# Editing a minibinder against a SprT-like protein

The target was a SprT-like domain-containing protein from Planctomycetota.

Target sequence: MTWQQSKNKAVYKKSNSIKDTLFKPNKTTMMYAKRLLISADAAERQVLGQKLLNEISQSLSIPPPQLNVYDKRQNHSLKDGKLMKKTYGTYKAGNITINNKTAIRQTVVAPKTFLDTLIHEFMHHYDYEVLKLPSSLHTAGFYYRLGDIMKKLIR

Starting binder: MTFEDKFIEAYDPNSHSSAQDRKMARIAKKAAKEGDEDAKENLKAIRKYIRIKRENGEGDEDDDDVD

Predicted complex (target, then binder):
């Protein structure tokens, strides 16, 4: 077992044991989520998305991540003209990046997909800053926590 | 070998791609068929996530076959 594998085993167990978040929604977080659900423009999404992340982060007493939304297509790879993979968004060291056009059709990312991607990348930030995990794995616990925040934002 | 062991061996925490999600779902599906309850839970969670993306209008562009 490698050092990375040993570290990931401890992270896996902790990540899976926590299925809810400490996020407490308020009128402001729900308002920004609603505006994002009807948004299309990359510049508008960067402004509203950053405001939403600031409010969520304030609620959790953590530093907010920086959001960058670019008006270009998602990174992807093709084989024989068929989509093999695409990247919805990225998180690294407190920085979230989302490209606002779909990989193949190059259409504006749907509003629900944009919000889901934003909160997905924020969930990595949550794992580092709130849960103090040394890495953020896509465990069942991660997906449950993602669902918990989304439920609180939209309801 | 447990699903946890398979997950740790296969998962790259520096990768954030649909290809890794599909790989992890295939691993979970195999382990779930063998009766691993942790794998069944993981598979359920990732399938729900993929279904939500399809419903959000990511339709035919996402060639995602994890069920």

All structures were computed, and changes in binding reflect how a prediction model judged each variant's interface, not measurements.

## Step 1: E61F

E61F left predicted affinity essentially unchanged. In the binder's terminal loop, glutamate had formed a salt bridge with target K86 and hydrogen bonds to T102 and the A103–R105 backbone. Phenylalanine only brushed K86 and Y88, so that polar network seemed dispensable.

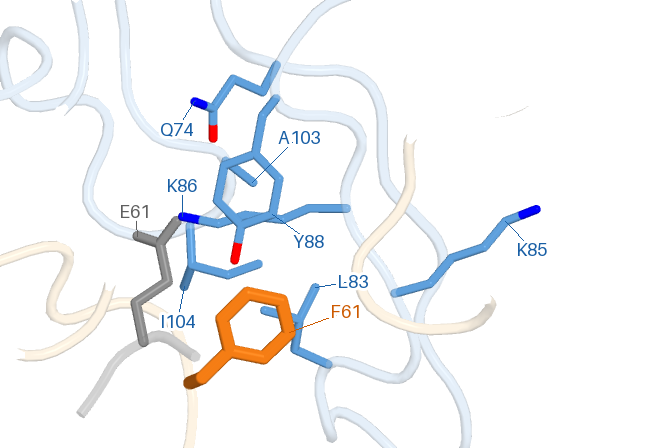
E61F near target K86, A103 and I104, with the old side chain gray, the new one orange and target residues blue. Dashes in these pictures mark polar contacts in a single prediction; only those that persist from model to model count as bonds in the text.

## Step 2: I8L and H16K

With I8L and H16K, predicted binding held level. In the binder's first helix, leucine kept contact with target N8 and K9 but lost Q5. On the binder's short strand, histidine had rested against target H124, whereas lysine merely grazed it and K86–Y91. Neither edit was kept.

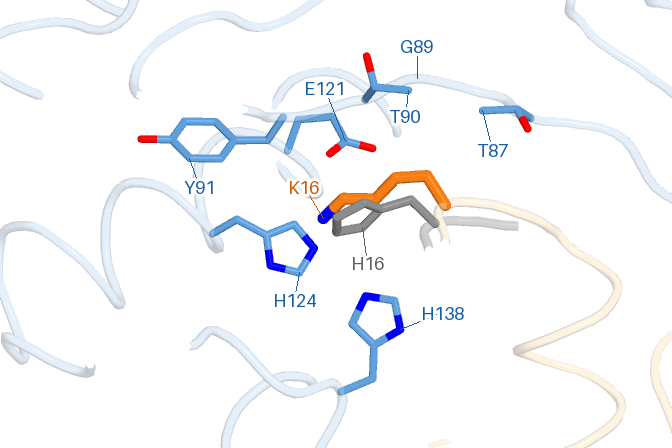
H16K beside target G89, Y91 and H124.

## Step 3: I8L and N56H

Pairing I8L with N56H made no real difference to predicted affinity. Leucine again lost target Q5. In the binder's third helix, histidine stayed against target K112 and traded asparagine's packing against T113 for a backbone hydrogen bond, apparently an even exchange.

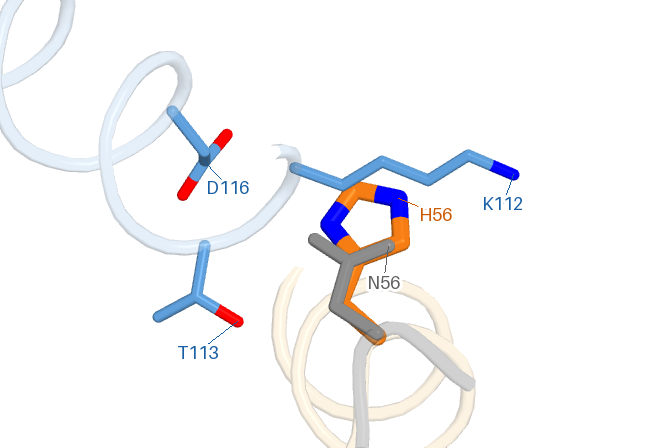
N56H with target K112, T113 and D116.

## Step 4: Y11H and S17W

Y11H with S17W gave an equivalent predicted binder. In the loop after the first helix, histidine preserved tyrosine's contacts with target L137 and H138, including the hydrogen bond to the H138 backbone, and added one to its side chain. Tryptophan lay against target K85 and T87, which serine had hardly reached. These additions did not earn the pair a place.

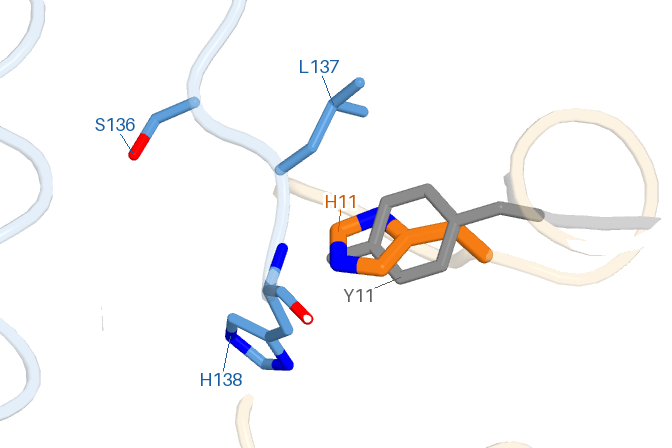
Y11H next to target S136, L137 and H138.

## Step 5: Y11N and E58W

Predicted affinity stayed about the same with Y11N and E58W, although the pose shifted. Asparagine retained tyrosine's contacts with target L137 and H138, suggesting that a ring was unnecessary there. In the terminal loop, tryptophan gave up glutamate's salt bridge to target K86 and settled against K112, D116, M150 and I154. The starting design remained the best so far.

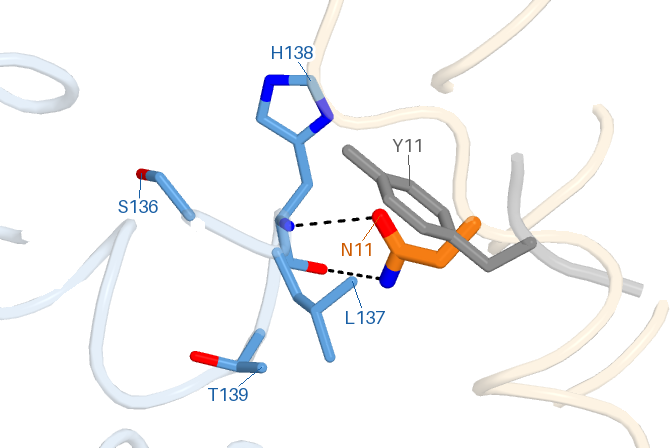
Y11N alongside target L137, H138 and T139.

## Step 6: E61S and D62E

E61S and D62E together were neutral for predicted binding. Serine made no lasting contact, but the longer glutamate next door took over part of E61's role, touching target A103 and I104 and hydrogen-bonding to the A103 backbone. The loop appeared able to rearrange at little cost.

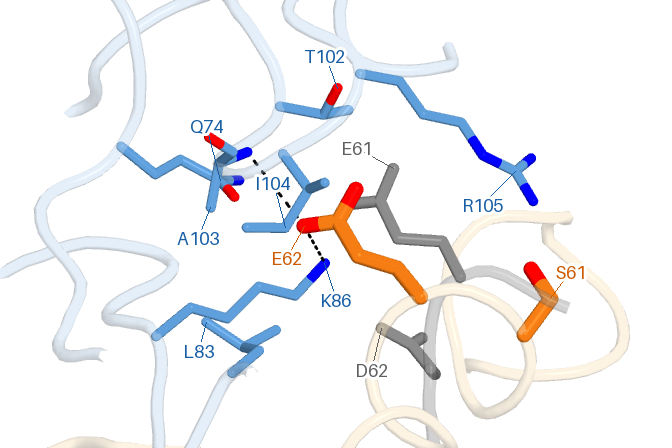
E61S and D62E near target K86, A103 and I104, with the old binder superimposed on the new pose.

## Step 7: I46L

I46L did not appreciably move predicted affinity. Both isomers leaned from the third helix against target Y143, whose ring seemed to accept either hydrophobic shape. Isoleucine stayed.

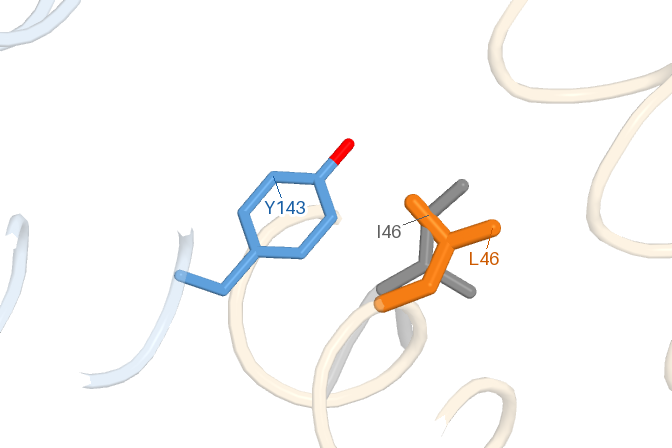
I46L against target Y143.

## Step 8: F7Y

F7Y increased predicted affinity and became the best design so far. The ring, in the first helix, stayed against target Y12 and H138, lost L137 and gained a hydrogen bond to the H138 backbone, while binder Y11 lost its own bond to that backbone.

Elsewhere, binder H16 gained a backbone hydrogen bond with target G89, and binder D38 a salt bridge with target K13. The benefit may have come from this wider reseating as much as from the added hydroxyl.

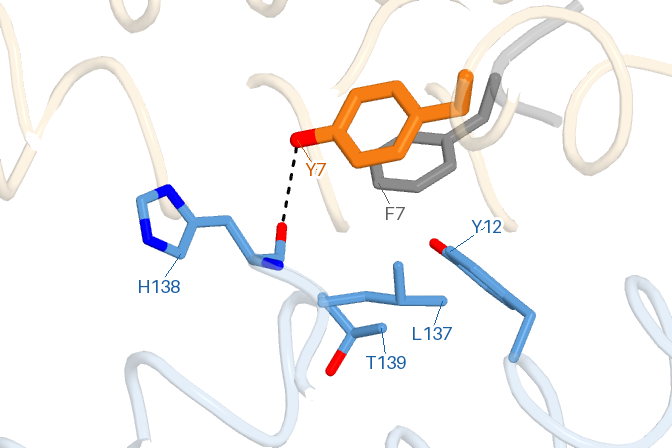
F7Y among target Y12, L137 and H138.

## Step 9: I8L and E61L

Adding I8L and E61L to the F7Y design decreased predicted affinity. I8 had touched target N8 and L137, and E61 had engaged K86 and T102–R105, but the variant could not be placed reliably. Both positions had tolerated changes in the starting design, so the cause was unclear.

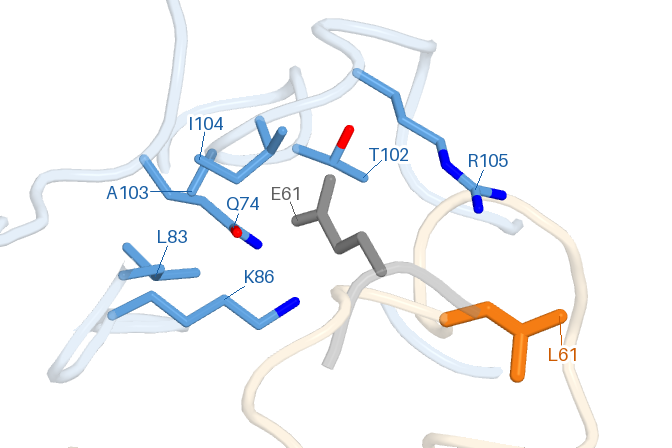
E61L near target K86 and T102–R105.

## Step 10: D5E

D5E produced a comparable predicted binder and was not retained. Both acids, in the first helix, lay against target Q5, and the extra methylene found no new partner.

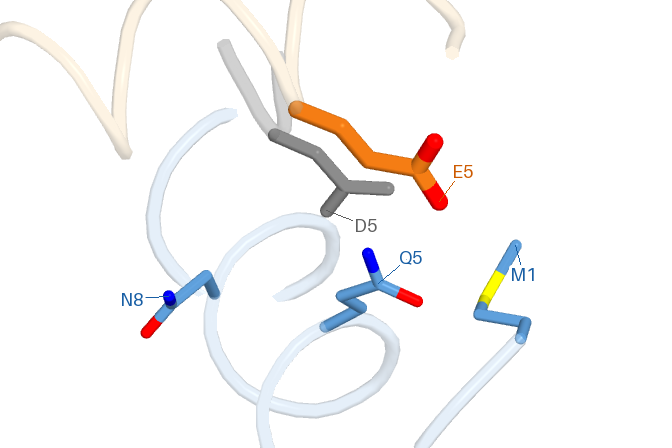
D5E beside target M1, Q5 and N8.

## Step 11: R22Y

R22Y made a poorer predicted binder. Arginine had reached from the second helix to hydrogen-bond with the backbone of target M84, whereas tyrosine found no stable contact. Binder H16 also lost its backbone bond with target G89. The long, flexible donor may have helped hold the binder along this target strand.

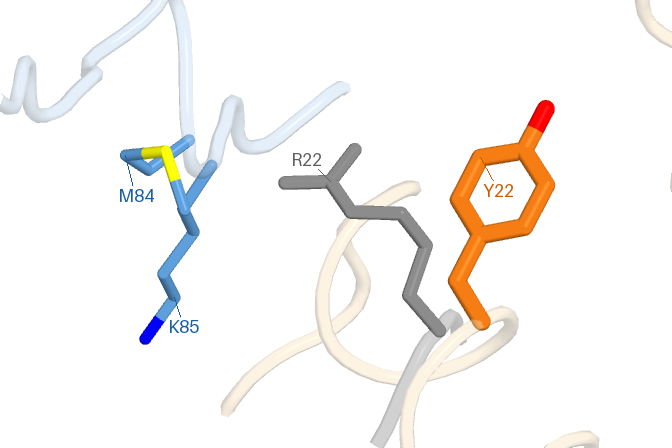
R22Y with target M84 and K85.

## Step 12: H16P

Predicted affinity fell with H16P. Histidine had paired its backbone with target Y88 and G89, contacted H120 and hydrogen-bonded to E121. The variant's pose was too uncertain to interpret, but proline lacks an amide hydrogen and probably disrupted the strand pairing. Lysine, tolerated in step 2, keeps that hydrogen.

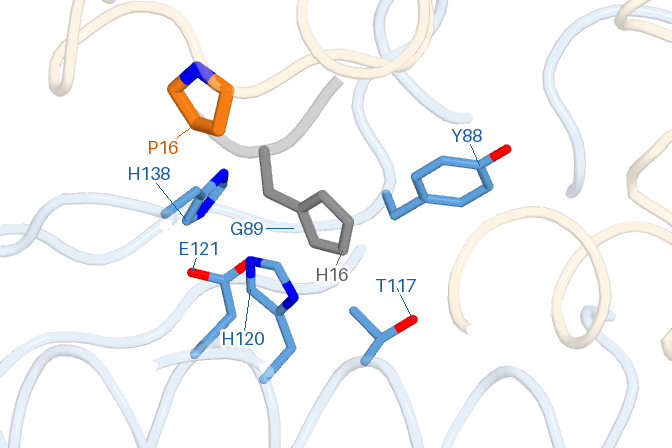
H16P near target Y88, G89, H120 and E121.

## Step 13: D62G

D62G had no clear effect on predicted binding and was set aside. Aspartate's hydrogen bond to target Y88 disappeared, and glycine only skimmed L83, again suggesting that individual bonds from this loop counted for little.

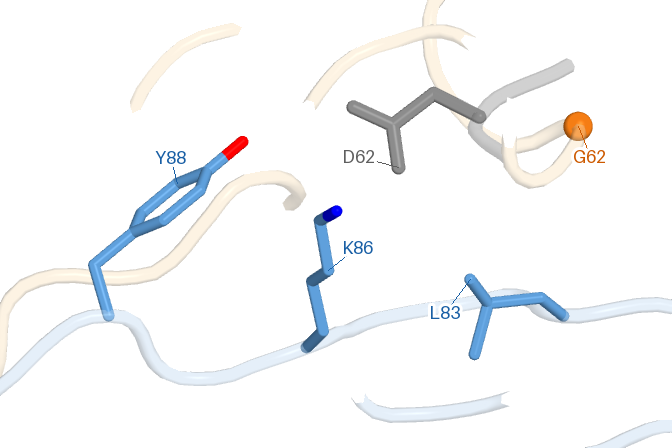
D62G near target L83, K86 and Y88.

## Step 14: Y7F and Y11D

Y7F with Y11D increased predicted affinity greatly, making this the best design so far. The restored phenylalanine kept target Y12 and H138 but gave up the backbone hydrogen bond. Aspartate lost tyrosine's contacts with target S136, stayed against L137 and hydrogen-bonded to both the backbone and side chain of H138. Binder P13 now met target S136 and made a backbone hydrogen bond to H124.

Because Y7F undid step 8, this design differed from the start only by Y11D, which therefore accounted for its large predicted gain over the start. A compact carboxylate may suit H138 especially well. Histidine had made similar contacts in step 4 and asparagine had also been neutral, hinting that charge mattered, though each came with a second edit.

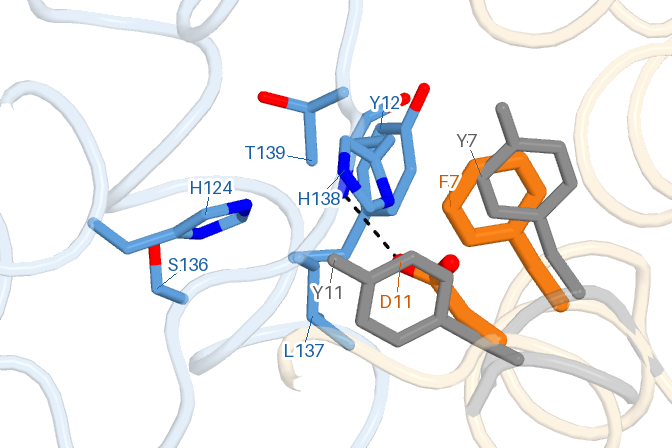
Y11D and Y7F around target Y12, H124, S136, L137 and H138.

## Step 15: S17L and D60Q

Introducing S17L and D60Q into the Y11D design gave a far poorer predicted binder. Serine had touched target K85, and the loop aspartate had touched T102. No dependable arrangement emerged for the variant, so neither edit could be singled out.

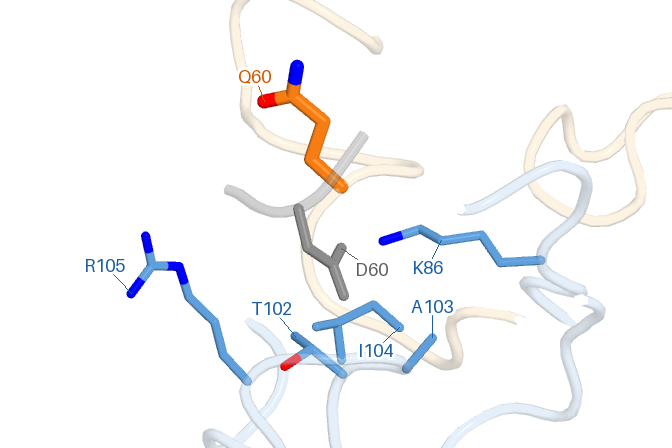
D60Q near target K86, T102 and R105, with the variant superimposed on the earlier design's pose.

## Step 16: F7L

F7L lowered predicted affinity. Leucine still reached target Y12 but exchanged H138 for L137. Phenylalanine and tyrosine had each contacted both target rings, suggesting that this position needed a broad aromatic face.

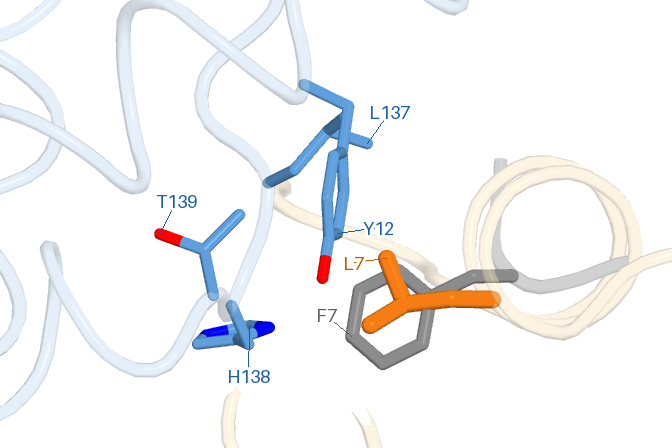
F7L among target Y12, L137 and H138.

## Step 17: R22L and N42R

Predicted affinity dropped sharply with R22L and N42R. Leucine, like tyrosine before it, lost the bond to the target M84 backbone. In the third helix, arginine kept asparagine's contact with target T139 and its bond to the H138 backbone, but lost the hydrogen bonds to Y12 and the A140 backbone. Either loss could have contributed.

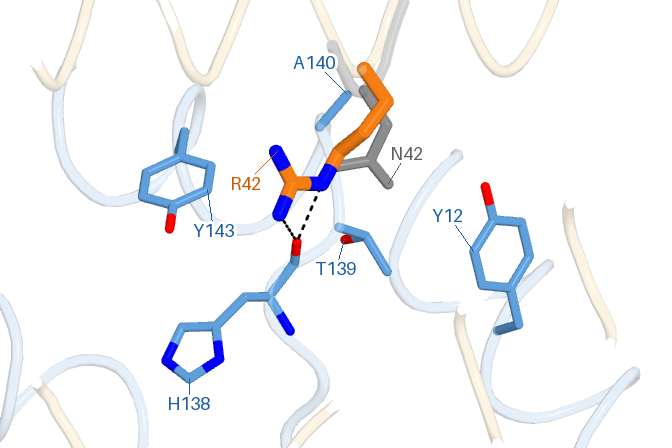
N42R beside target Y12, H138, T139 and A140.

## Step 18: S17E

S17E was a much poorer predicted binder. Yet glutamate turned serine's simple contact with target K85 into a salt bridge and also reached T87, while binder N42 lost its bond to the target A140 backbone. These contacts did not explain so large a fall, and bulk alone seemed an unlikely cause, since tryptophan had been tolerated in step 4.

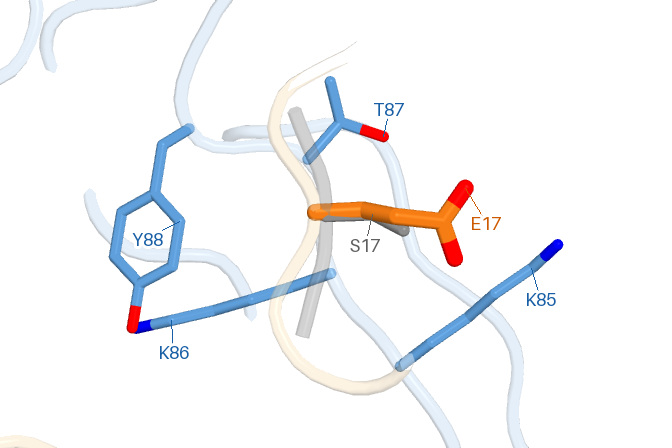
S17E next to target K85 and T87.

## Step 19: D38E and K53Q

D38E with K53Q, both in the third helix, decreased predicted affinity. Glutamate kept the contact with target Y12 and the salt bridge to K13 but no longer nestled against K13. Glutamine touched target Y88 as lysine had. Binder E41 also lost its hydrogen bond to target Y144, but these modest changes did not reveal which edit was responsible.

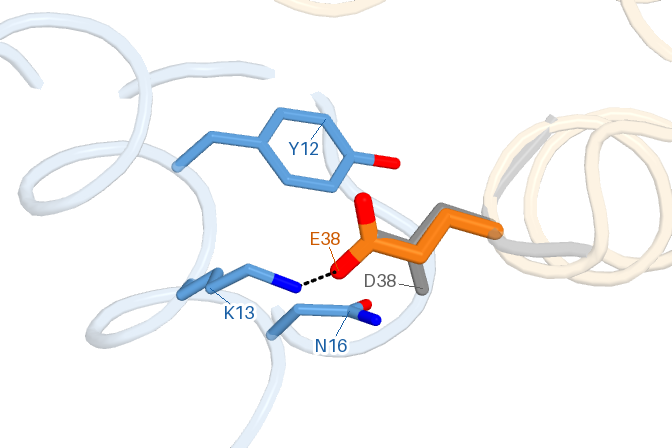
D38E with target Y12, K13 and N16.

## What the target wants

The best design overall came from step 14. It carried Y11D alone and was a far better predicted binder than the start.

Final binder: MTFEDKFIEADDPNSHSSAQDRKMARIAKKAAKEGDEDAKENLKAIRKYIRIKRENGEGDEDDDDVD

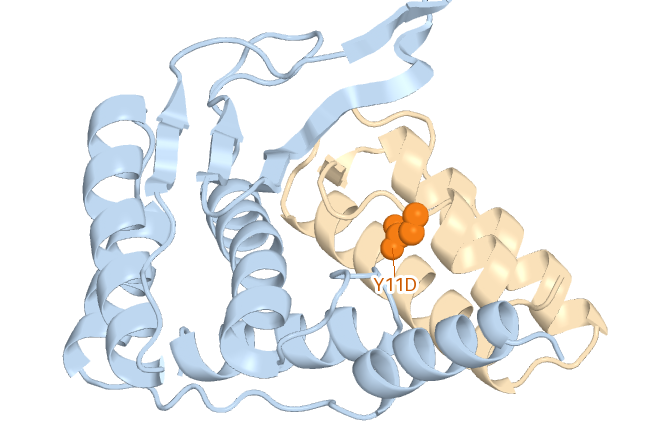
The final complex, with the target pale blue, the binder pale orange and the side chain that differs from the start shown as orange spheres.

The predictions favor aspartate at binder position 11, hydrogen-bonded to target H138, and an aromatic ring at position 7, against target Y12 and H138. Along the target's M84–G89 strand, they favor a backbone able to pair at binder position 16, serine at 17 and arginine at 22.

The binder's third helix supplied much of the remaining modelled interface. Its acids D38 and E41 paired with target K13 and K19, and N42 hydrogen-bonded to target Y12 and the H138 and A140 backbone. Binder A45, I46 and Y49 covered target Y143, with Y49 also bonding to D116 and H120. These residues are reasonable to keep, though only position 46 was edited alone, and it accepted leucine.

The predictions argue against leucine at binder position 7, proline at 16, glutamate at 17 and tyrosine at 22, and against the pairs in steps 9, 15, 17 and 19. Edits in the terminal loop never raised predicted affinity, and an added salt bridge was no guarantee of a better predicted binder.